Interviewer: The target is an MmcQ/YjbR family DNA-binding protein from Bacillota: MTFQETISAYIQERYQITPDFPFKKHPDYLVFRHPRNAKWFALIMPLDAQLLGATENKQLTILTVKLAPELIALLKNQPGYFPAYHMNKEHWLSLSEEIPLSQVFSFIDESYQRSY

The starting nanobody, numbered sequentially along its chain, is: DVQLVESGGGSVQAGGSLRLSCAASGKRIYDLTAGWFRQAPGKEREGVAAGVLAGDSTYYADSVKGRFTVSLDNAENTVYLQMNSLKPEDTALYYCAATTDLFITRIRPKSFDYWGQGTQVTVSS

The two are predicted to dock like this:
């Protein structure tokens, strides 16, 4: 399963939420919305790694989640983490599929709670 | 199509507060980039605040930062501009605006597709 499929399956199993595709210019970008207030808590964006500052032209799938600012400050310079792509960088953090799934799922759960 | 209707404009003394409302129809406002512009007499229309409200990703003009706040009422499909500590230079016709482009990089009038008719805000000294 791809990174996107794995995340989507987790969110479906745990929260019974299917993704939305609201980006006309990026039809493969998707978001998960908190059902209570329609706020975004996770975005998945397949993109060229050069958009994140990499030197090579290759496809990368990132997950962007809302986390505590102090946790973002700690993680944003670690391998596999990036300053949030397009989203507010104080409250959102982007991560790649190299991050262990147990951490990925924990961050999804935190983002869900912070958007509640 | 998206229709936007502003309300809440009026006259207030310097230091006062006003809350503008923008009721949307045709699309859910949380599927849009939405925000506020203003135009003072003899000046170009300028961005006040706009962003993707569903993502809590709103940008403010430096001149209003810390004084103005954008918020969303999902149930009423309405976006608000809370204006505090108003100054005479905030006097302008205020417009609600929206676009389906969720990744705009600048708050410029040409980036927005849908516009309200405007509501007047007058701040006296």
């Amino acid at each position: 399963m791809t990174f996107q499929e794995t995340i989507s399956a987790y969110i479906q199993e745990r929260y019974q939420i299917t993704p939305d595709f609201p980006f006309k210019k990026h039809p493969d970008y998707l978001v998960f919305r908190h059902p209570r207030n329609a706020k975004w808590f996770a975005l998945i964006m397949p993109l060229d790694a050069q958009l994140l500052g990499a030197t090579e032209n290759k496809q990368l799938t990132i997950l962007t989640v809302k986390l505590a600012p102090e946790l973002i400050a700690l993680l944003k310079n670690q391998p596999g983490y990036f300053p949030a792509y397009h989203m507010n960088k104080e409250h959102w953090l982007s991560l790649s599929e190299e991050i262990p799934l147990s951490q990925v799922f924990s961050f999804i759960d935190e983002s869900y709670q912070r958007s509640y | 199509d998206v229709q936007l209707v502003e309300s809440g404009g009026g006259s207030v003394q310097a230091g006062g507060s006003l809350r503008l409302s923008c009721a949307a129809s045709g699309k859910r406002i949380y599927d849009l980039t939405a925000g506020w512009f203003r135009q003072a007499p003899g000046k170009e229309r300028e961005g006040v605040a706009a962003g993707v409200l569903a993502g809590d990703s709103t940008y403010y003009a430096d001149s209003v930062k810390g004084r103005f706040t954008v918020s969303l009422d999902n149930a009423e499909n309405t976006v608000y501009l809370q204006m505090n500590s108003l100054k005479p230079e905030d006097t302008a016709l205020y417009y609600c605006a929206a676009t389906t482009d969720l990744f705009i990089t600048r708050i410029r009038p040409k980036s927005f597709d849908y516009w309200g008719q405007g509501t007047q805000v007058t701040v006296s000294s």

All structures and binding outcomes here are predicted rather than measured.

What happens when the binder takes A54E, G55Y and S57V together?

Designer: Predicted binding is greatly reduced. In the starting CDR2 loop, Ala54 and Gly55 use their backbones to hydrogen-bond with target Trp40 and Trp92, while Ser57 only grazes the surface. The candidate has no reliable pose. Larger side chains may crowd this close approach, but no single swap can be blamed.

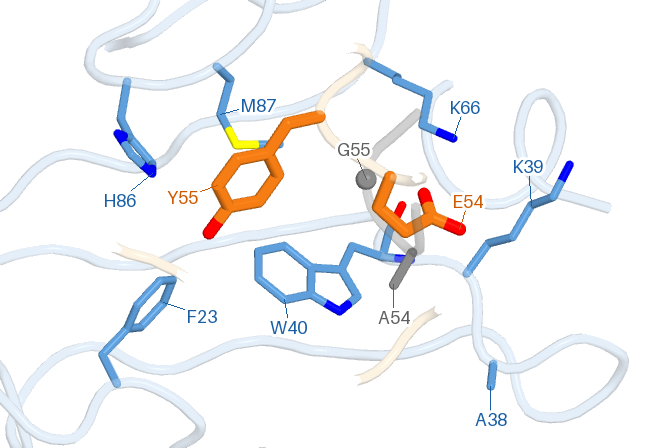
A54E and G55Y near target Lys39, Trp40 and Met87, with old side chains gray, new ones orange and target residues blue. Throughout, dashed lines are the polar contacts of just the one model drawn; the text follows the consensus of the predictions, so the two can differ.

Interviewer: What about F103Y, in CDR3?

Designer: It is predicted to be harmful. Binder Phe103 rests against target Phe23, His26, Tyr29 and His86, and with tyrosine the binder cannot be placed confidently. The added hydroxyl may be hard to accommodate among those rings.

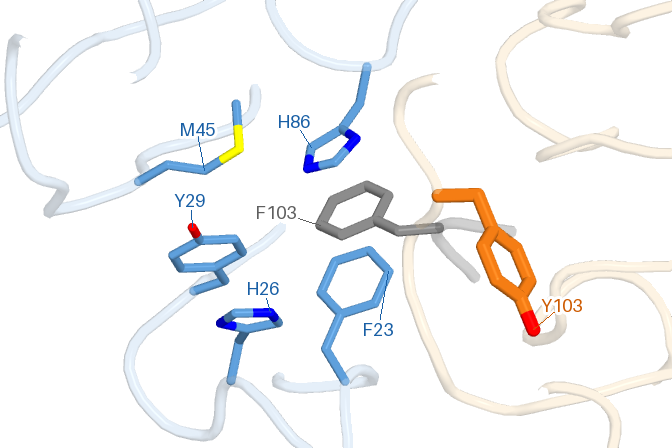
F103Y beside target Phe23, His26, Tyr29 and His86.

Interviewer: And L102Y, next door?

Designer: Predicted binding is reduced. Binder Leu102 nestles against target Pro22, Phe23 and Trp40, whereas tyrosine merely brushes Phe23. The longer, flat side chain apparently fits this hydrophobic patch less well.

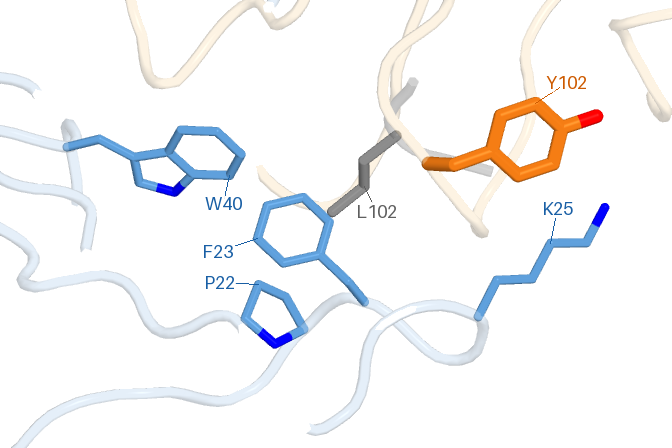
L102Y with target Pro22, Phe23 and Trp40.

Interviewer: How does V52I fare in CDR2?

Designer: Predicted binding is essentially unchanged, so the starting design remains the current lead. Both side chains lean on target Trp40, and the extra carbon finds no new partner. Elsewhere, binder Phe103 loses contact with target His26.

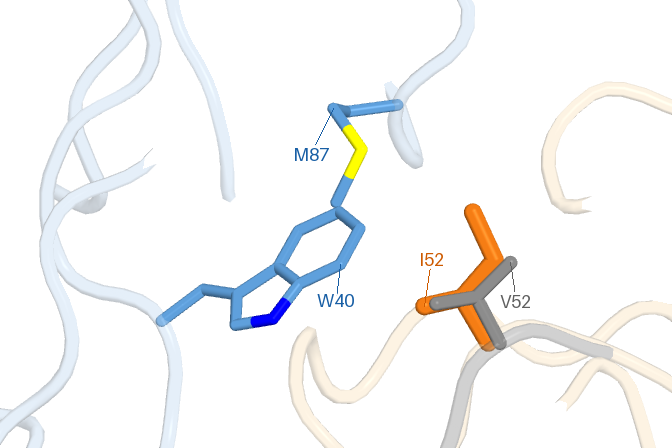
V52I near target Trp40 and Met87.

Interviewer: Back in CDR3, what does L102P do?

Designer: The swap is predicted to be harmful. Where leucine fits against target Pro22, Phe23 and Trp40, proline leaves the binder without a settled pose. It is also nonpolar, but its short ring may not span that patch, and its constrained backbone may distort the loop.

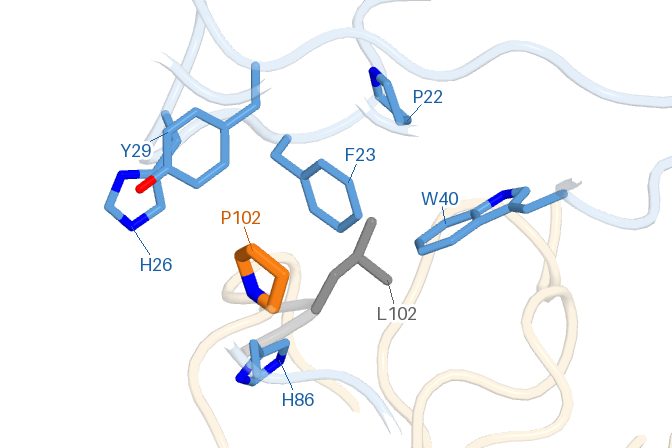
L102P near target Pro22, Phe23 and Trp40.

Interviewer: What comes of combining V52R, S57L and I107L?

Designer: Predicted binding is improved, and this candidate becomes the current lead. Binder Arg52 trades valine's Trp40 contact for a hydrogen bond to the backbone of target His86. Leu57 lies against target Met87 and Asn88, which serine hardly reaches. Position 107, in CDR3, has no lasting target contact either way.

Other contacts shift too. Binder Tyr30 gains packing and a hydrogen bond with target Trp40, and Gly55 switches its backbone bond from target Trp92 to Asn88. Binder Ala54 loses its bond to Trp40, and Asp56 its salt bridge to target Lys39. Longer reach at 52 and 57 plausibly helps, though no swap is isolated here.

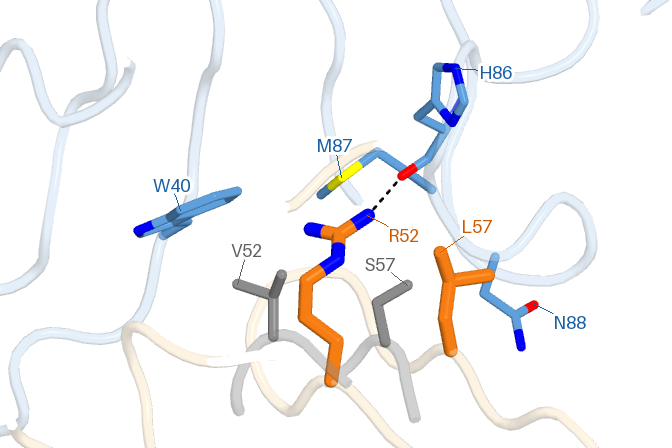
S57L and V52R with target Trp40, His86, Met87 and Asn88.

Interviewer: What does D56I do in CDR2?

Designer: It is predicted to be very harmful. Binder Asp56 forms a salt bridge with target Lys66, hydrogen-bonds to Trp92 and meets Asn88 through packing and a backbone bond. Isoleucine gives no dependable pose, probably because a hydrocarbon cannot replace the carboxylate's polar interactions.

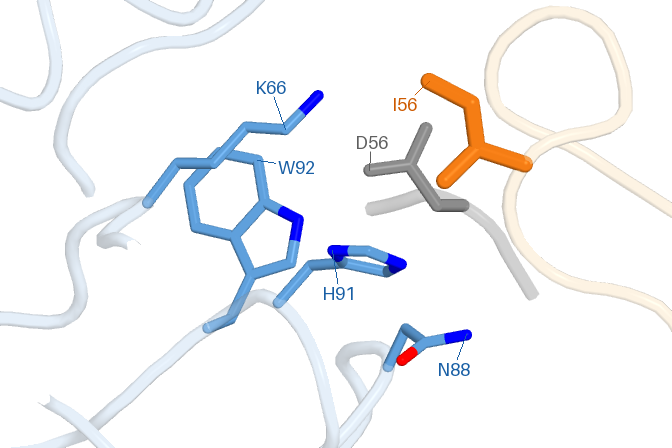
D56I laid onto the earlier design's pose, near target Lys66, Asn88 and Trp92.

Interviewer: And R108S, in CDR3?

Designer: This swap is predicted to be helpful and joins the current lead. It removes a positive charge, but neither arginine nor serine steadily touches the target, so the contacts do not explain the gain.

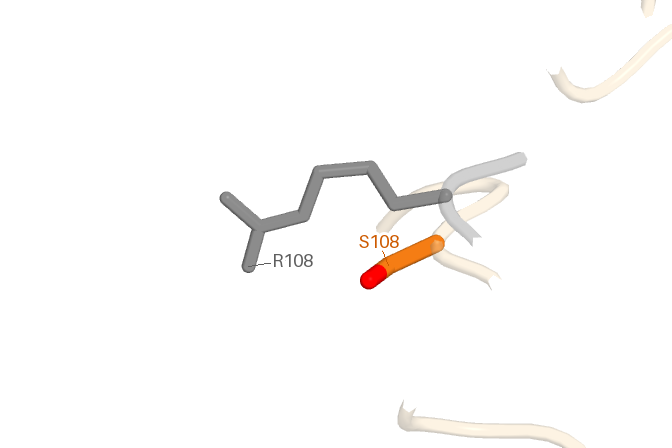
R108S, with no target residue close enough to be drawn.

Interviewer: How about D56Y?

Designer: Predicted binding is sharply reduced, and no trustworthy pose emerges. Tyrosine can hydrogen-bond, but it is bulky and uncharged, so it is likely a poor substitute for aspartate beside target Lys66 and Trp92.

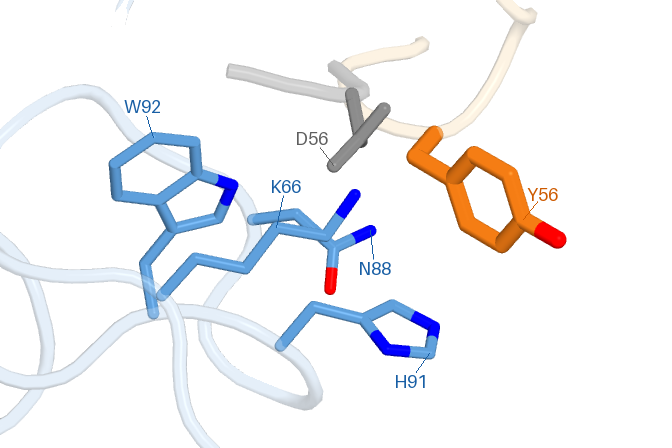
D56Y overlaid on the earlier design's pose, with target Lys66, Asn88 and Trp92.

Interviewer: What if A54D, D56E and I104L come together?

Designer: The combination is predicted to be very harmful. In the current lead, Ala54 sits against target Trp40, Asp56 pairs with target Lys66, and Ile104 in CDR3 skims target His86. The candidate's placement is uncertain. Glutamate may reach too far despite keeping the charge, or aspartate may sit badly against tryptophan, but the effects cannot be separated.

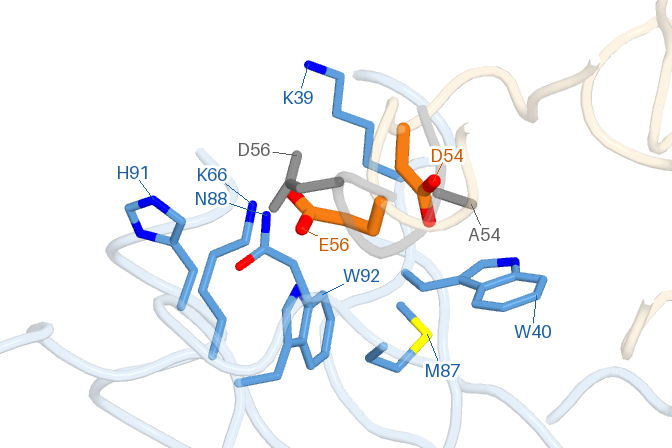
D56E and A54D near target Trp40, Lys66 and Trp92.

Interviewer: And D31S, D56G and L57P?

Designer: Predicted binding is greatly reduced, with no convincing pose. The swaps remove the acids that pair binder Asp31, in CDR1, with target Arg33 and binder Asp56 with target Lys66, as well as the leucine covering target His86 and Met87. Glycine followed by proline could also reshape CDR2. Any of these might contribute.

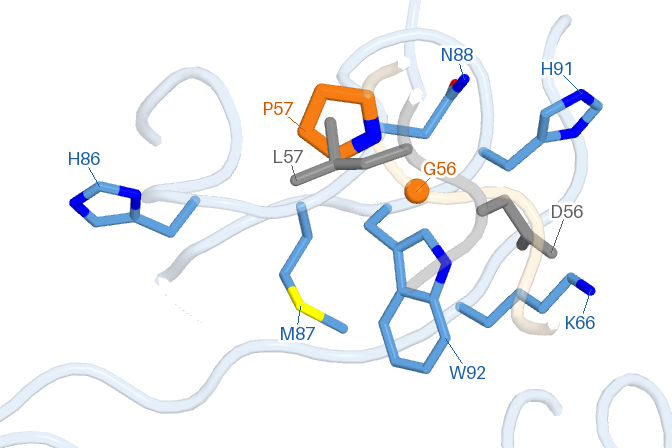
D56G and L57P laid onto the earlier design's pose, near target Lys66, His86 and Met87.

Interviewer: What does L57N do alone?

Designer: It is predicted to be harmful. Leucine contacts both target His86 and Met87, while asparagine keeps only Met87. Neighbouring binder Asp56 also loses its hydrogen bond to target Trp92, which suggests that leucine's nonpolar packing helps seat the loop.

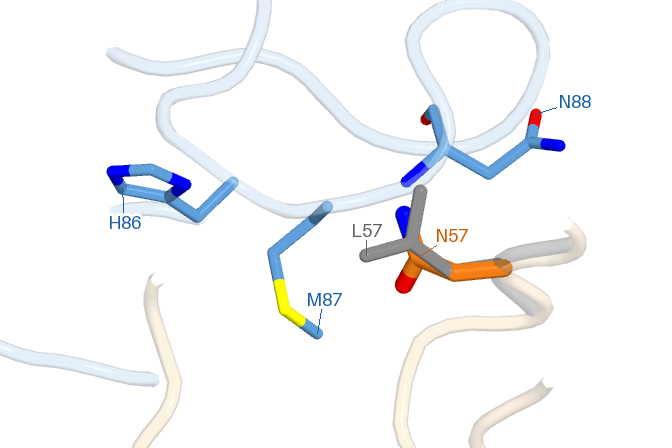
L57N beside target His86, Met87 and Asn88.

Interviewer: How does F103M turn out?

Designer: Predicted binding is improved, making this the current lead. Just before the swap, binder Phe103 touches target Phe23, Tyr29, Met45, Tyr85 and His86. Methionine retains only Phe23, Tyr29 and His86, so added contacts cannot be the reason. Its flexible, nonpolar chain may settle more comfortably among the rings than phenylalanine or tyrosine does.

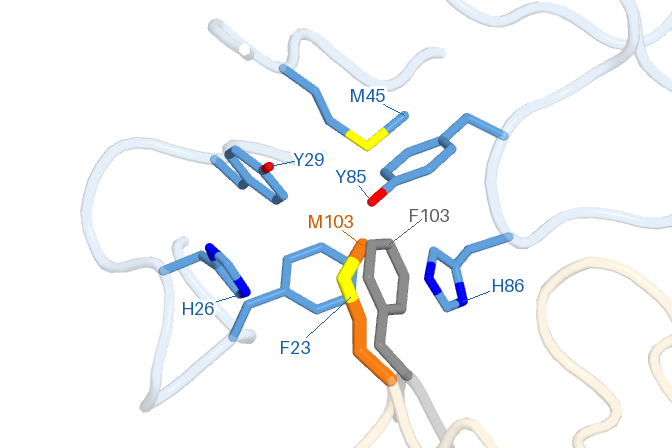
F103M among target Phe23, Tyr29, Met45, Tyr85 and His86.

Interviewer: What about L57S, which restores the starting residue?

Designer: Predicted binding is strongly reduced. Serine only grazes target His86, giving up leucine's packing there and on Met87. Binder Arg52 loses its bond to the His86 backbone, and Met103 loses target Phe23. New contacts from binder Asp101 to target Lys25 and binder Leu102 to His86 evidently do not compensate. This reversal shows that Leu57 matters to the prediction in its own right.

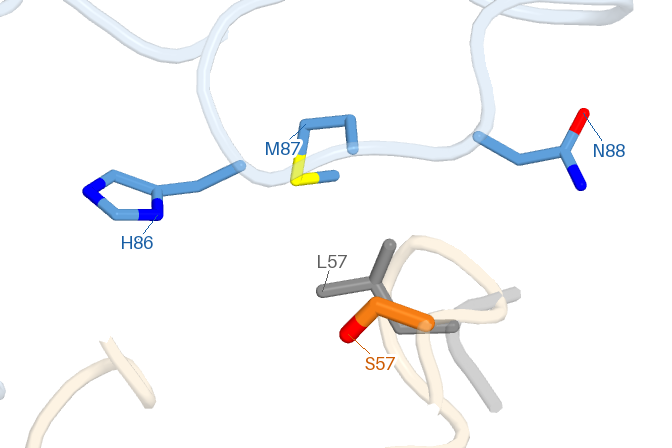
L57S with target His86, Met87 and Asn88.

Interviewer: And D101L, in CDR3?

Designer: That swap is predicted to be very harmful. Binder Asp101 makes a salt bridge with target Lys25. Leucine still touches the lysine, and binder Met103 gains contact with target Tyr85, but the charge pairing is gone. It seems to be worth more here than nonpolar packing.

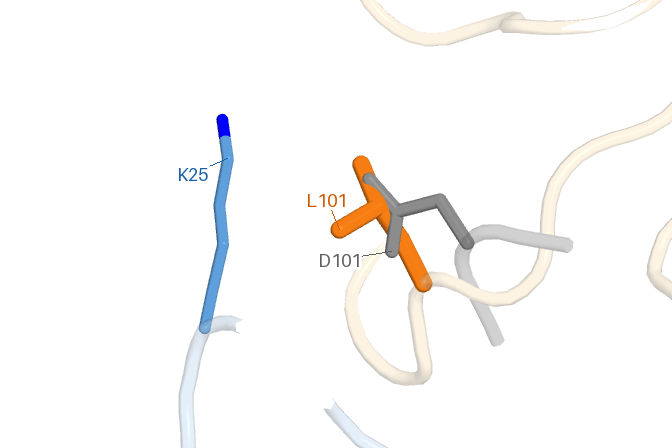
D101L beside target Lys25.

Interviewer: What happens with R28A, L57N and I104T?

Designer: Predicted binding is greatly reduced, and the pose is unresolved. Binder Arg28, in CDR1, lies near the likewise positive target Arg33, so alanine could ease a repulsion. Any such benefit is hidden in a candidate that also replaces Leu57, on target His86 and Met87, and Ile104, at the edge of His86. L57N alone is already unfavourable in an earlier lead and may account for part of the drop.

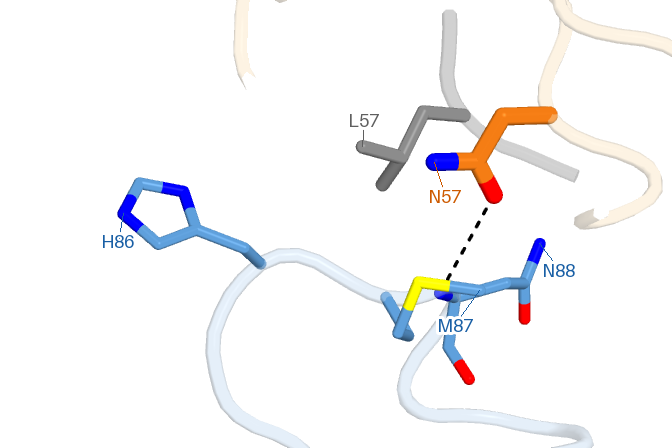
L57N near target His86, Met87 and Asn88.

Interviewer: How about R52T, L57S and M103F?

Designer: Together they are predicted to be very harmful, leaving no reliable pose. Binder Arg52 lies on target Trp40 and reaches the His86 backbone, a span threonine is probably too short for. The other swaps undo Leu57 and Met103, both in contact with His86 and each favoured in a single-swap comparison, so threonine's own cost is unknown.

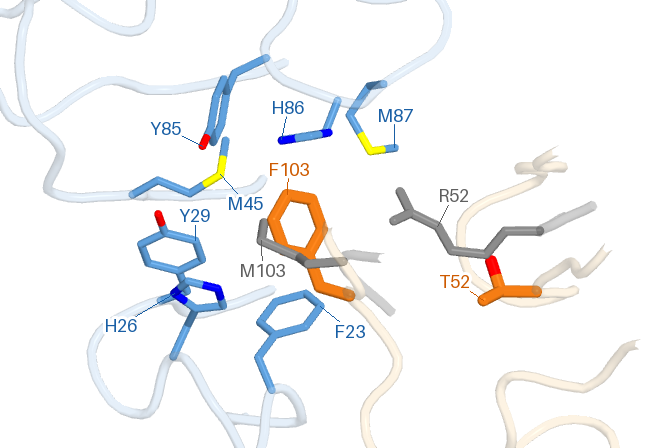
M103F and R52T with target Phe23, Tyr29, His86 and Met87.

Interviewer: And Y30R, G55R and L57I?

Designer: Predicted binding is sharply reduced. Binder Tyr30, in CDR1, rests on target Lys39 and Trp40 and bonds to the Trp40 backbone, while Gly55 pairs backbone to backbone with target Asn88. The candidate cannot be positioned with confidence. The arginines may bring unwelcome charge and bulk, and isoleucine's branching may alter packing on target His86 and Met87, but their shares are unclear.

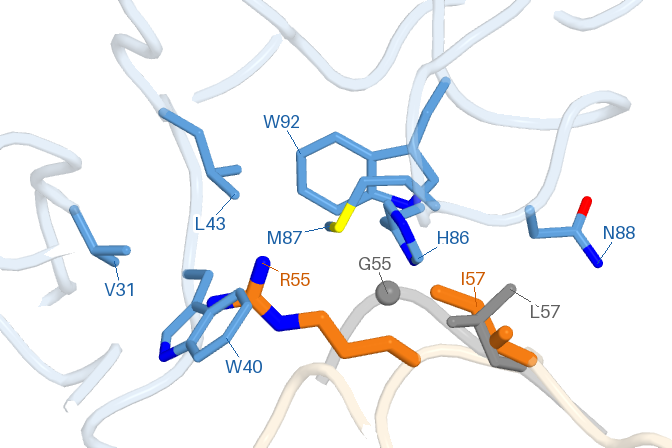
L57I and G55R overlaid on the earlier design's pose, near target His86, Met87, Asn88 and Trp92.

Interviewer: Which design is best overall?

Designer: The one carrying V52R, S57L, F103M, I107L and R108S. Its predicted binding is greatly improved over the start, and its interface is modelled with confidence: DVQLVESGGGSVQAGGSLRLSCAASGKRIYDLTAGWFRQAPGKEREGVAAGRLAGDLTYYADSVKGRFTVSLDNAENTVYLQMNSLKPEDTALYYCAATTDLMITRLSPKSFDYWGQGTQVTVSS

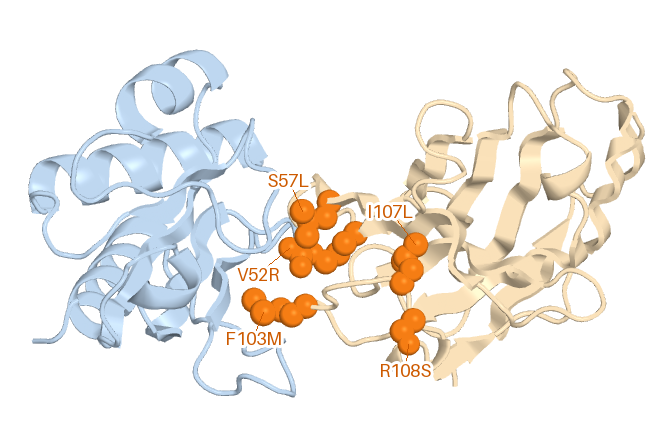
The whole final complex, with the target pale blue, the binder pale orange and side chains that differ from the start as orange spheres.

Interviewer: What does this target want from a binder?

Designer: The predictions favour nonpolar, non-aromatic side chains at three binder positions: Leu57 on target His86 and Met87, Leu102 on Phe23 and Trp40, and Met103 among Phe23, Tyr29 and His86.

They also favour aspartate at binder 101, facing target Lys25, and at 56. Asp56 pairs with target Lys66 in earlier leads, although the final model retains only its Asn88 contacts.

Support is less direct for binder Tyr30, Arg52 and Ala54 around target Trp40, Asp31 against target Arg33, and Gly55 against target Asn88, since those residues are only exchanged in combinations.

The predictions argue against tyrosine at binder 102 or 103, proline at 102, small polar residues at 57, and hydrophobic replacements for the acids at 56 and 101. More tentatively, they favour keeping 54 and 55 small.